Student: How does a nanobody grip a helical surface that mixes aromatic side chains, which favor burial, with charged groups that need water or polar partners? The target is a bacterial carboxymuconolactone decarboxylase-like domain-containing protein.

Target sequence: MQEMRSHFGDAADKWIGAIHDIYPEFAKVNVEFPFGELYRRDVVDDKTRELCTVAALTVQGFALPELKVHVKGALNTGSSRAEILEIITQMIAYCGFPAATNALLATKEAFDELDAAS

Starting nanobody: QVQLVESGGGLVQPGGSLRLSCAASGFKLSNRTMNWVRQPPGKGLEWVSGINSGGGKQTYADSVEGRFTIIRDNDKKMVYLQMTSLKTEDTAVYYCARYVPGFFGPVFAHEGQGTQVTVSS

Structure prediction before any mutation:
Amino acid sequence: MQEMRSHFGDAADKWIGAIHDIYPEFAKVNVEFPFGELYRRDVVDDKTRELCTVAALTVQGFALPELKVHVKGALNTGSSRAEILEIITQMIAYCGFPAATNALLATKEAFDELDAAS
Amino acid sequence: QVQLVESGGGLVQPGGSLRLSCAASGFKLSNRTMNWVRQPPGKGLEWVSGINSGGGKQTYADSVEGRFTIIRDNDKKMVYLQMTSLKTEDTAVYYCARYVPGFFGPVFAHEGQGTQVTVSS
């Protein structure tokens, strides 16, 4: 596999470092699957992939730190804040109000973090 | 096989201009958010600018906003960085990178050799 270089935010770097400290093989797979396999595929564009990921993490209900990351990724790939909020609202039908509300609150935190950084 | 080939770097004086080019192959550029990242001497990579797949949303690091313009041409499979009002702190190797959704954060995947930009008196 061609070596990929990456740039993460400070919080993400600490998270990846912690995973690597526990089990380097898990960290390796965590990098190699998305970059070597999944996101090399060209059937859908980046915006679509990120909105689908936001939906999936909303429905899971427990992966709120990861949801915040992918909310920022959805913005970086061209989704508006309104589009992200609509996707989360749609997920009420599939995960109920508690999970969707938690996702909405985490999304507000992600927006606030971006607003504070500008 | 994904390839990103950067060019257009050089030596310029402060206040000068350069246009960097990135030729992309081995993937469908029109589906991808593309970025420029740079590595100043002795420092890590830093993000410079991004442009979504359709070209309608451009983003810039605070340090370059108003001076740099990211442009894409999907038909020619090219991404450009138009740099103006260059400063010595812009000295770096510049890389073209694909956006990749990381499980723990955005990842800017670069595979080219980069192009050197040196800004000095």

Tutor: Each replacement has to be judged on both shape and polarity. The structures and binding changes here are all predictions, not measurements. Numbering runs sequentially along each chain, without an antibody scheme.

Student: Does p.Gly105Phe, in the binder's CDR3 loop, raise, lower or preserve binding?

Tutor: It roughly preserves predicted binding. Glycine only grazes the target, whereas phenylalanine lies against target Ala12, Trp15 and Ile16. Binder Phe104 loses Ile16, so contacts may simply be redistributed. The starting design stays.

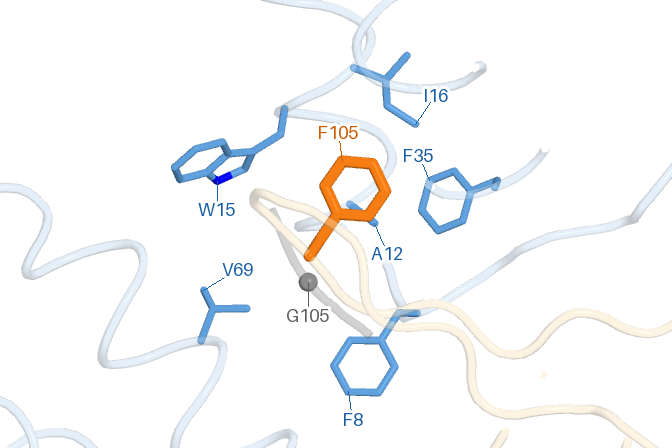
The p.Gly105Phe site, old side chain gray and new orange, with target residues including Ala12, Trp15 and Ile16 in blue. Only one of the repeated predictions is pictured each time, with dashes for its possible hydrogen bonds; a bond that most other predictions lack is treated as absent in the text.

Student: How does p.Tyr99Arg + p.His110Gln affect the bound state?

Tutor: It is predicted to be greatly destabilised. Binder Tyr99 hydrogen-bonds to target Glu50 and rests on Thr77, while binder His110 makes little contact. The candidate has no reliable pose, so neither replacement can be singled out.

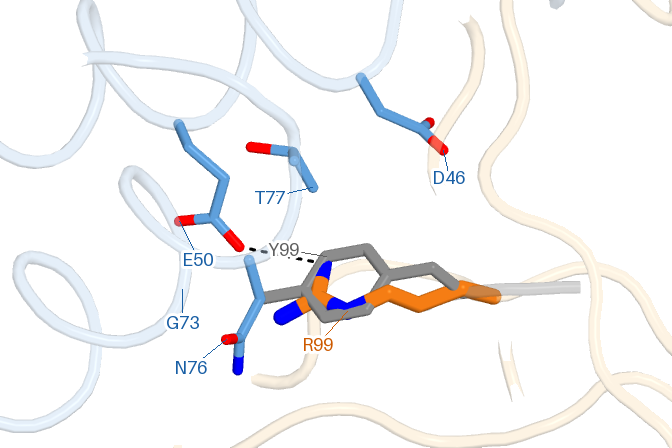
The p.Tyr99Arg site with target Asp46, Glu50 and Thr77.

Student: Is p.Pro101Leu + p.Gly105Pro a good or bad idea?

Tutor: Bad, as predicted binding drops. Binder Pro101 normally sits against target Tyr39 and Glu50. Removing one proline and adding another may reshape CDR3, but the new contacts are uncertain.

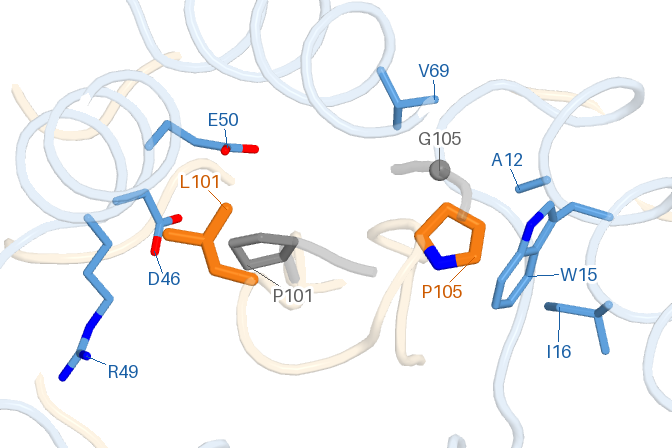
The p.Pro101Leu + p.Gly105Pro sites with target Ala12, Trp15 and Glu50.

Student: Does p.Phe27Ala, in CDR1, raise or lower binding?

Tutor: It lowers predicted binding. Binder Phe27 only brushes target Asp42, which hardly explains the loss, and the alanine version cannot be placed reliably. Perhaps the ring supports its own loop.

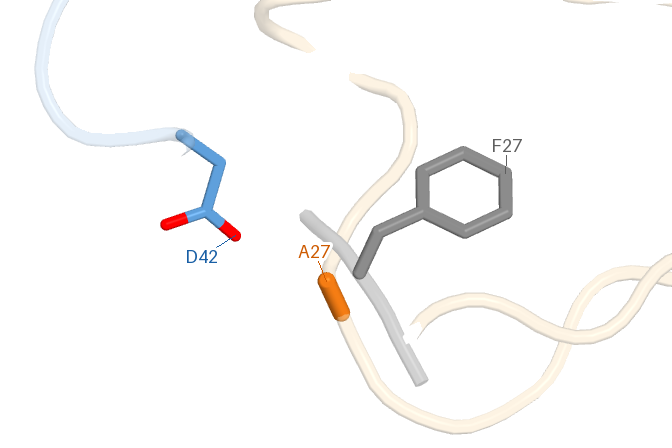
The p.Phe27Ala site with target Asp42.

Student: What does p.Phe103Leu do to the bound state?

Tutor: Its modelled stability is about the same. The ring leans on target Asn30 and Pro34, while leucine only skims the surface, suggesting that this packing is dispensable. The replacement is not kept.

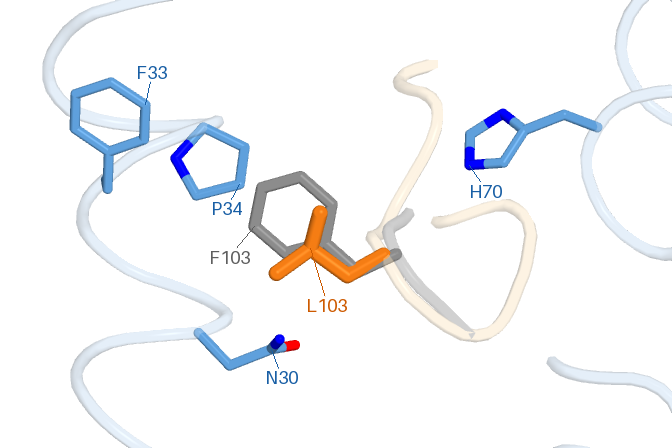
The p.Phe103Leu site with target Asn30, Pro34 and His70.

Student: Is p.Gln58Lys, in CDR2, a good move or a bad one?

Tutor: Neither, as computed binding holds steady. Neither side chain has a lasting target contact, so the added charge apparently finds no partner. The start remains the best design so far.

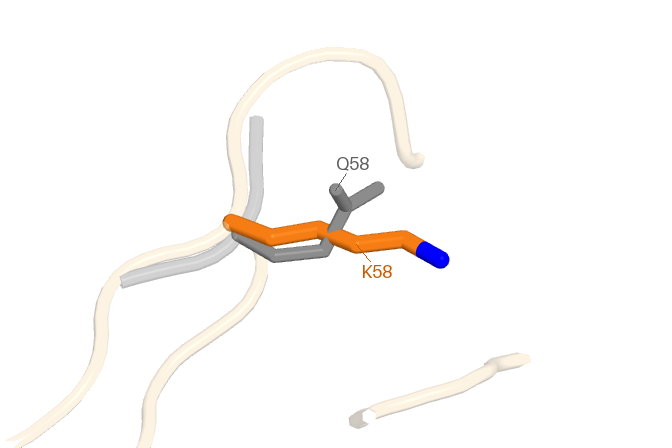
The p.Gln58Lys site, with no target residue near enough to draw.

Student: Which way does p.Val100Gly + p.Val107Phe move binding?

Tutor: Down, in the prediction. Both binder valines touch target Phe35, and Val100 also meets target Tyr39. One replacement could leave a cavity and the other cause crowding, but there is no dependable pose to check.

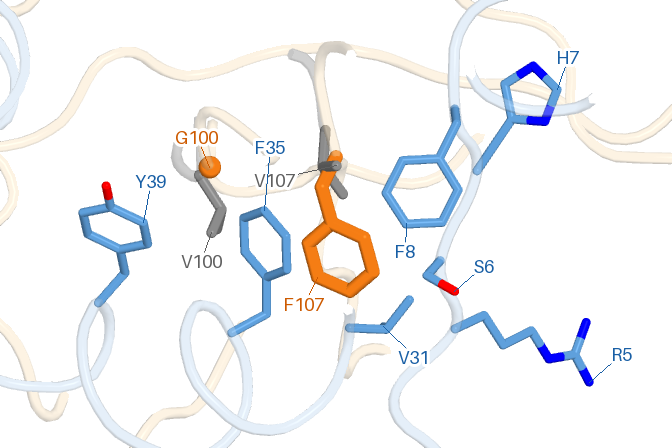
The p.Val100Gly + p.Val107Phe sites with target His7, Phe35 and Tyr39.

Student: How would you characterise the impact of p.Gly102Tyr on the bound state?

Tutor: It is predicted to be greatly stabilised. Glycine scarcely reaches target Val69 and His70. Tyrosine nestles among target Ala12, Ile16, Asn30, Pro34 and Phe35, hydrogen-bonding to Asn30 and, through its backbone, to His70. It seems to fill a mostly hydrophobic hollow while satisfying a polar group. Binder Pro101 and Phe103 also gain backbone hydrogen bonds, though Phe103 and Phe104 give up some packing. This becomes the best design so far.

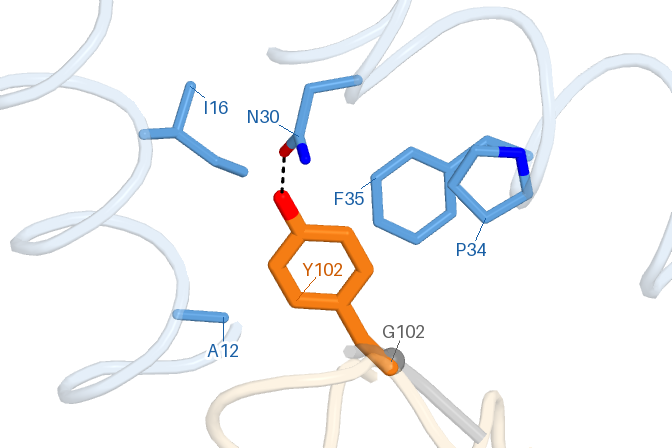
The p.Gly102Tyr site with target Ala12, Ile16, Asn30, Pro34 and Phe35.

Student: On that background, is p.Arg32Asp + p.Arg98Tyr a good or bad idea?

Tutor: Bad, with a large predicted drop. Binder Arg32 hydrogen-bonds to the target backbone at Tyr39 and Arg41 and forms a salt bridge with Asp42. Aspartate could be repelled there, outweighing any relief from removing binder Arg98 beside target Arg40. With paired replacements and no trustworthy pose, that remains an inference.

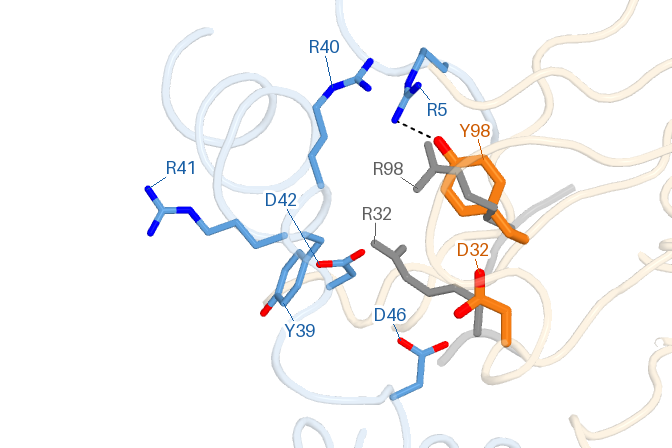
The p.Arg32Asp + p.Arg98Tyr sites with target Arg40, Asp42 and Asp46.

Student: Does p.Tyr99His + p.Ala109Val raise, lower or preserve binding?

Tutor: It lowers expected binding. Histidine retains tyrosine's contacts with target Glu50 and Thr77 and adds Asn76 and Gly73. Valine reaches target Phe35, whereas alanine only grazes Ser6 and His7. These added contacts do not explain the decline.

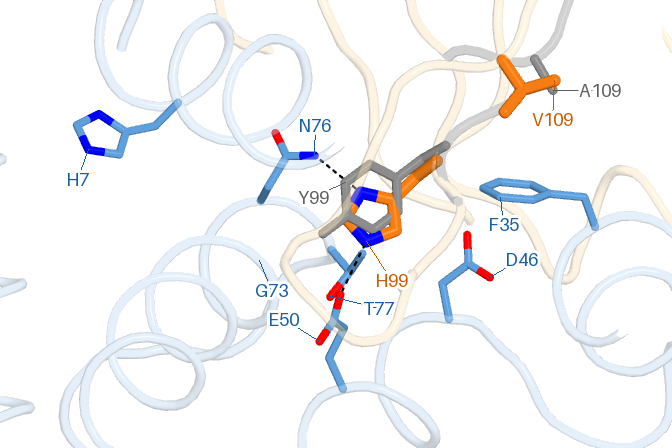
The p.Tyr99His + p.Ala109Val sites with target Phe35, Glu50 and Asn76.

Student: How does the bound state respond to p.Val107Thr + p.Ala109Tyr?

Tutor: It is destabilised in the model. Threonine keeps valine's contacts with target His7 and Phe35 and adds Phe8. Tyrosine hydrogen-bonds to target Glu3 and Arg40 and also meets Phe35. Burying polar groups or accommodating the ring may cost more than these contacts return.

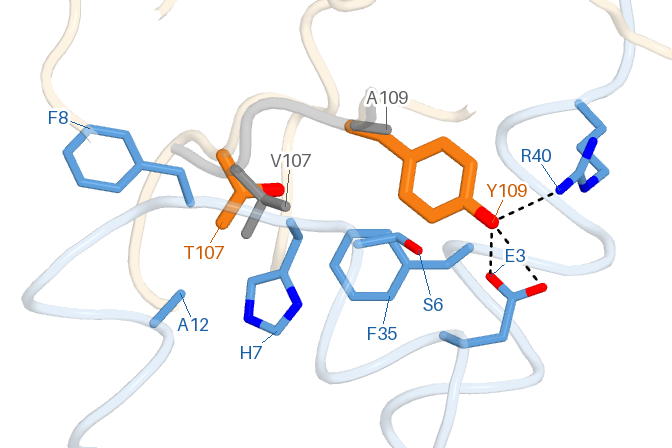
The p.Val107Thr + p.Ala109Tyr sites with target Glu3, His7, Phe35 and Arg40.

Student: Is p.Thr33Asn helpful or harmful?

Tutor: Neither, really, as predicted binding holds. Both residues bond to target Asp46 through their backbone, which may explain the tolerance. Asparagine adds contact with target Thr77, and binder Arg32 switches its salt bridge from target Asp42 to Asp46. Threonine stays.

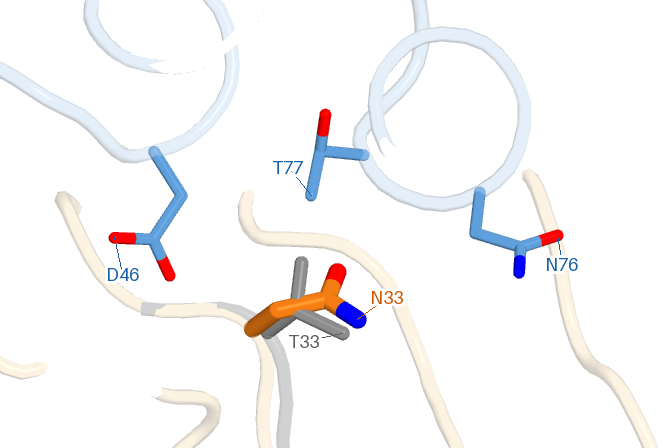
The p.Thr33Asn site with target Asp46, Asn76 and Thr77.

Student: Does binding rise, fall or hold with p.Arg32Leu + p.Lys57Asp?

Tutor: It is predicted to fall. Leucine loses arginine's hydrogen bonds to the target backbone and its salt bridge to Asp42. Aspartate loses lysine's bond to the backbone of target Leu75. Either loss could matter, and a new salt bridge from binder Arg98 to target Asp46 apparently cannot compensate.

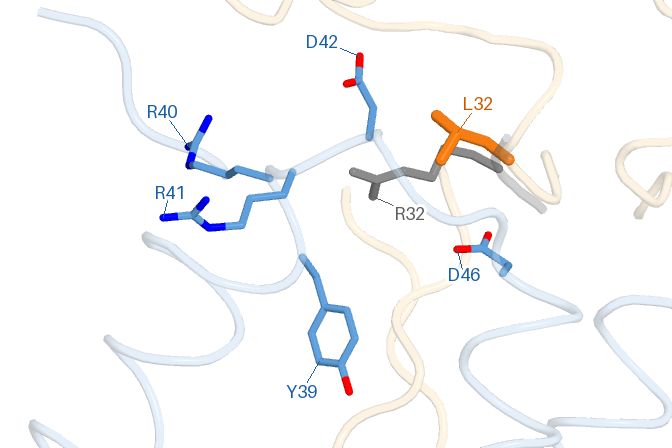
The p.Arg32Leu site with target Tyr39, Arg41, Asp42 and Asp46.

Student: What is the impact of p.Asn52Phe + p.Phe108Leu on the bound state?

Tutor: Its computed stability barely changes. Binder Phe52 adds target Asn76 to asparagine's contacts with Thr77 and Gly78, while binder Leu108 loses the packing and backbone pairing with target Phe8. Gain and loss may cancel, and neither replacement is kept.

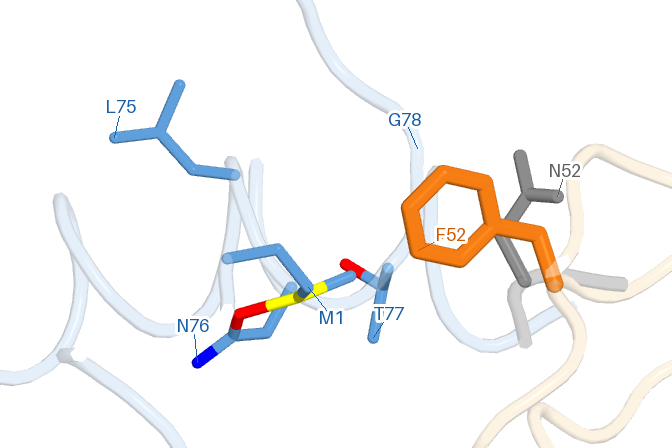
The p.Asn52Phe site with target Asn76, Thr77 and Gly78.

Student: Is p.Phe103Tyr + p.Ala109Thr good or bad for binding?

Tutor: Neither, with predicted affinity about level. Tyrosine keeps the contacts with target Pro34 and His70 and adds Asn30. Threonine, like alanine, hardly meets target Ser6 and His7. The best design so far still carries only p.Gly102Tyr.

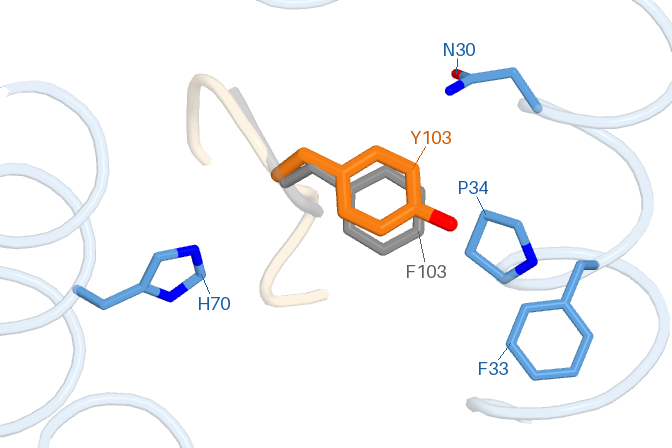
The p.Phe103Tyr site with target Asn30, Pro34 and His70.

Student: Does p.Lys57Arg + p.Phe108Tyr raise, lower or preserve binding?

Tutor: It raises predicted binding. Arginine keeps lysine's hydrogen bond and packing with target Leu75 and extends to Asn76. Tyrosine preserves both the packing and the backbone pairing with target Phe8, and binder His110 gains contact with target His7. These conservative replacements may improve the fit, though their shares cannot be separated. Both are kept.

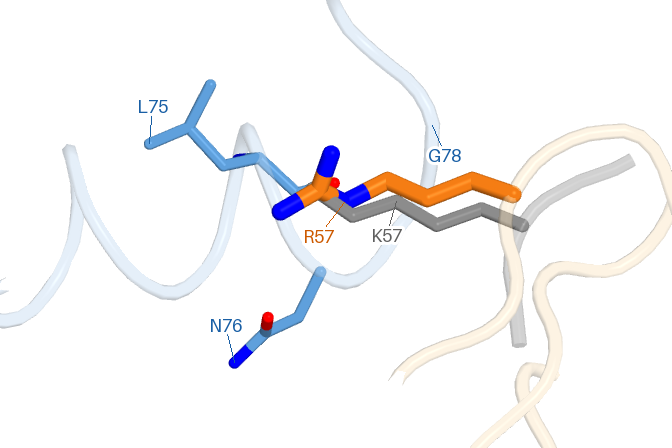
The p.Lys57Arg site with target Leu75, Asn76 and Gly78.

Student: Which design comes out best overall?

Tutor: The one carrying p.Lys57Arg + p.Gly102Tyr + p.Phe108Tyr. It is predicted to bind far better than the start, with moderate confidence in its interface.

Its sequence: QVQLVESGGGLVQPGGSLRLSCAASGFKLSNRTMNWVRQPPGKGLEWVSGINSGGGRQTYADSVEGRFTIIRDNDKKMVYLQMTSLKTEDTAVYYCARYVPYFFGPVYAHEGQGTQVTVSS

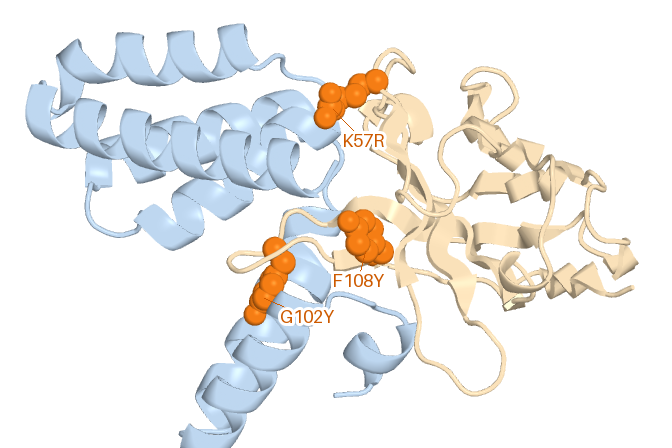
The whole final complex, target pale blue and binder pale orange, with the side chains of p.Lys57Arg + p.Gly102Tyr + p.Phe108Tyr as orange spheres.

Student: What does this target want from a binder?

Tutor: The predictions most clearly favor tyrosine at binder position 102, combining hydrophobic packing with a hydrogen bond to target Asn30. Around it they favor keeping binder Tyr99 against target Glu50, and the compact, nonpolar binder residues Val100, Pro101 and Val107 around target Phe35 and Tyr39. They also favor binder Arg32 by target Asp42 and Asp46, binder Arg57 by the target Leu75 backbone, and binder Tyr108 against target Phe8, although all these preferences beyond position 102 rest on paired replacements.

Binder positions 33, 58 and 103 tolerate the replacements tried. The predictions argue against trimming binder Phe27, shifting proline within CDR3, or removing the positive charges at 32 and 57. Extra contacts alone are no guide, since no candidate that enlarges binder Ala109 improves predicted binding.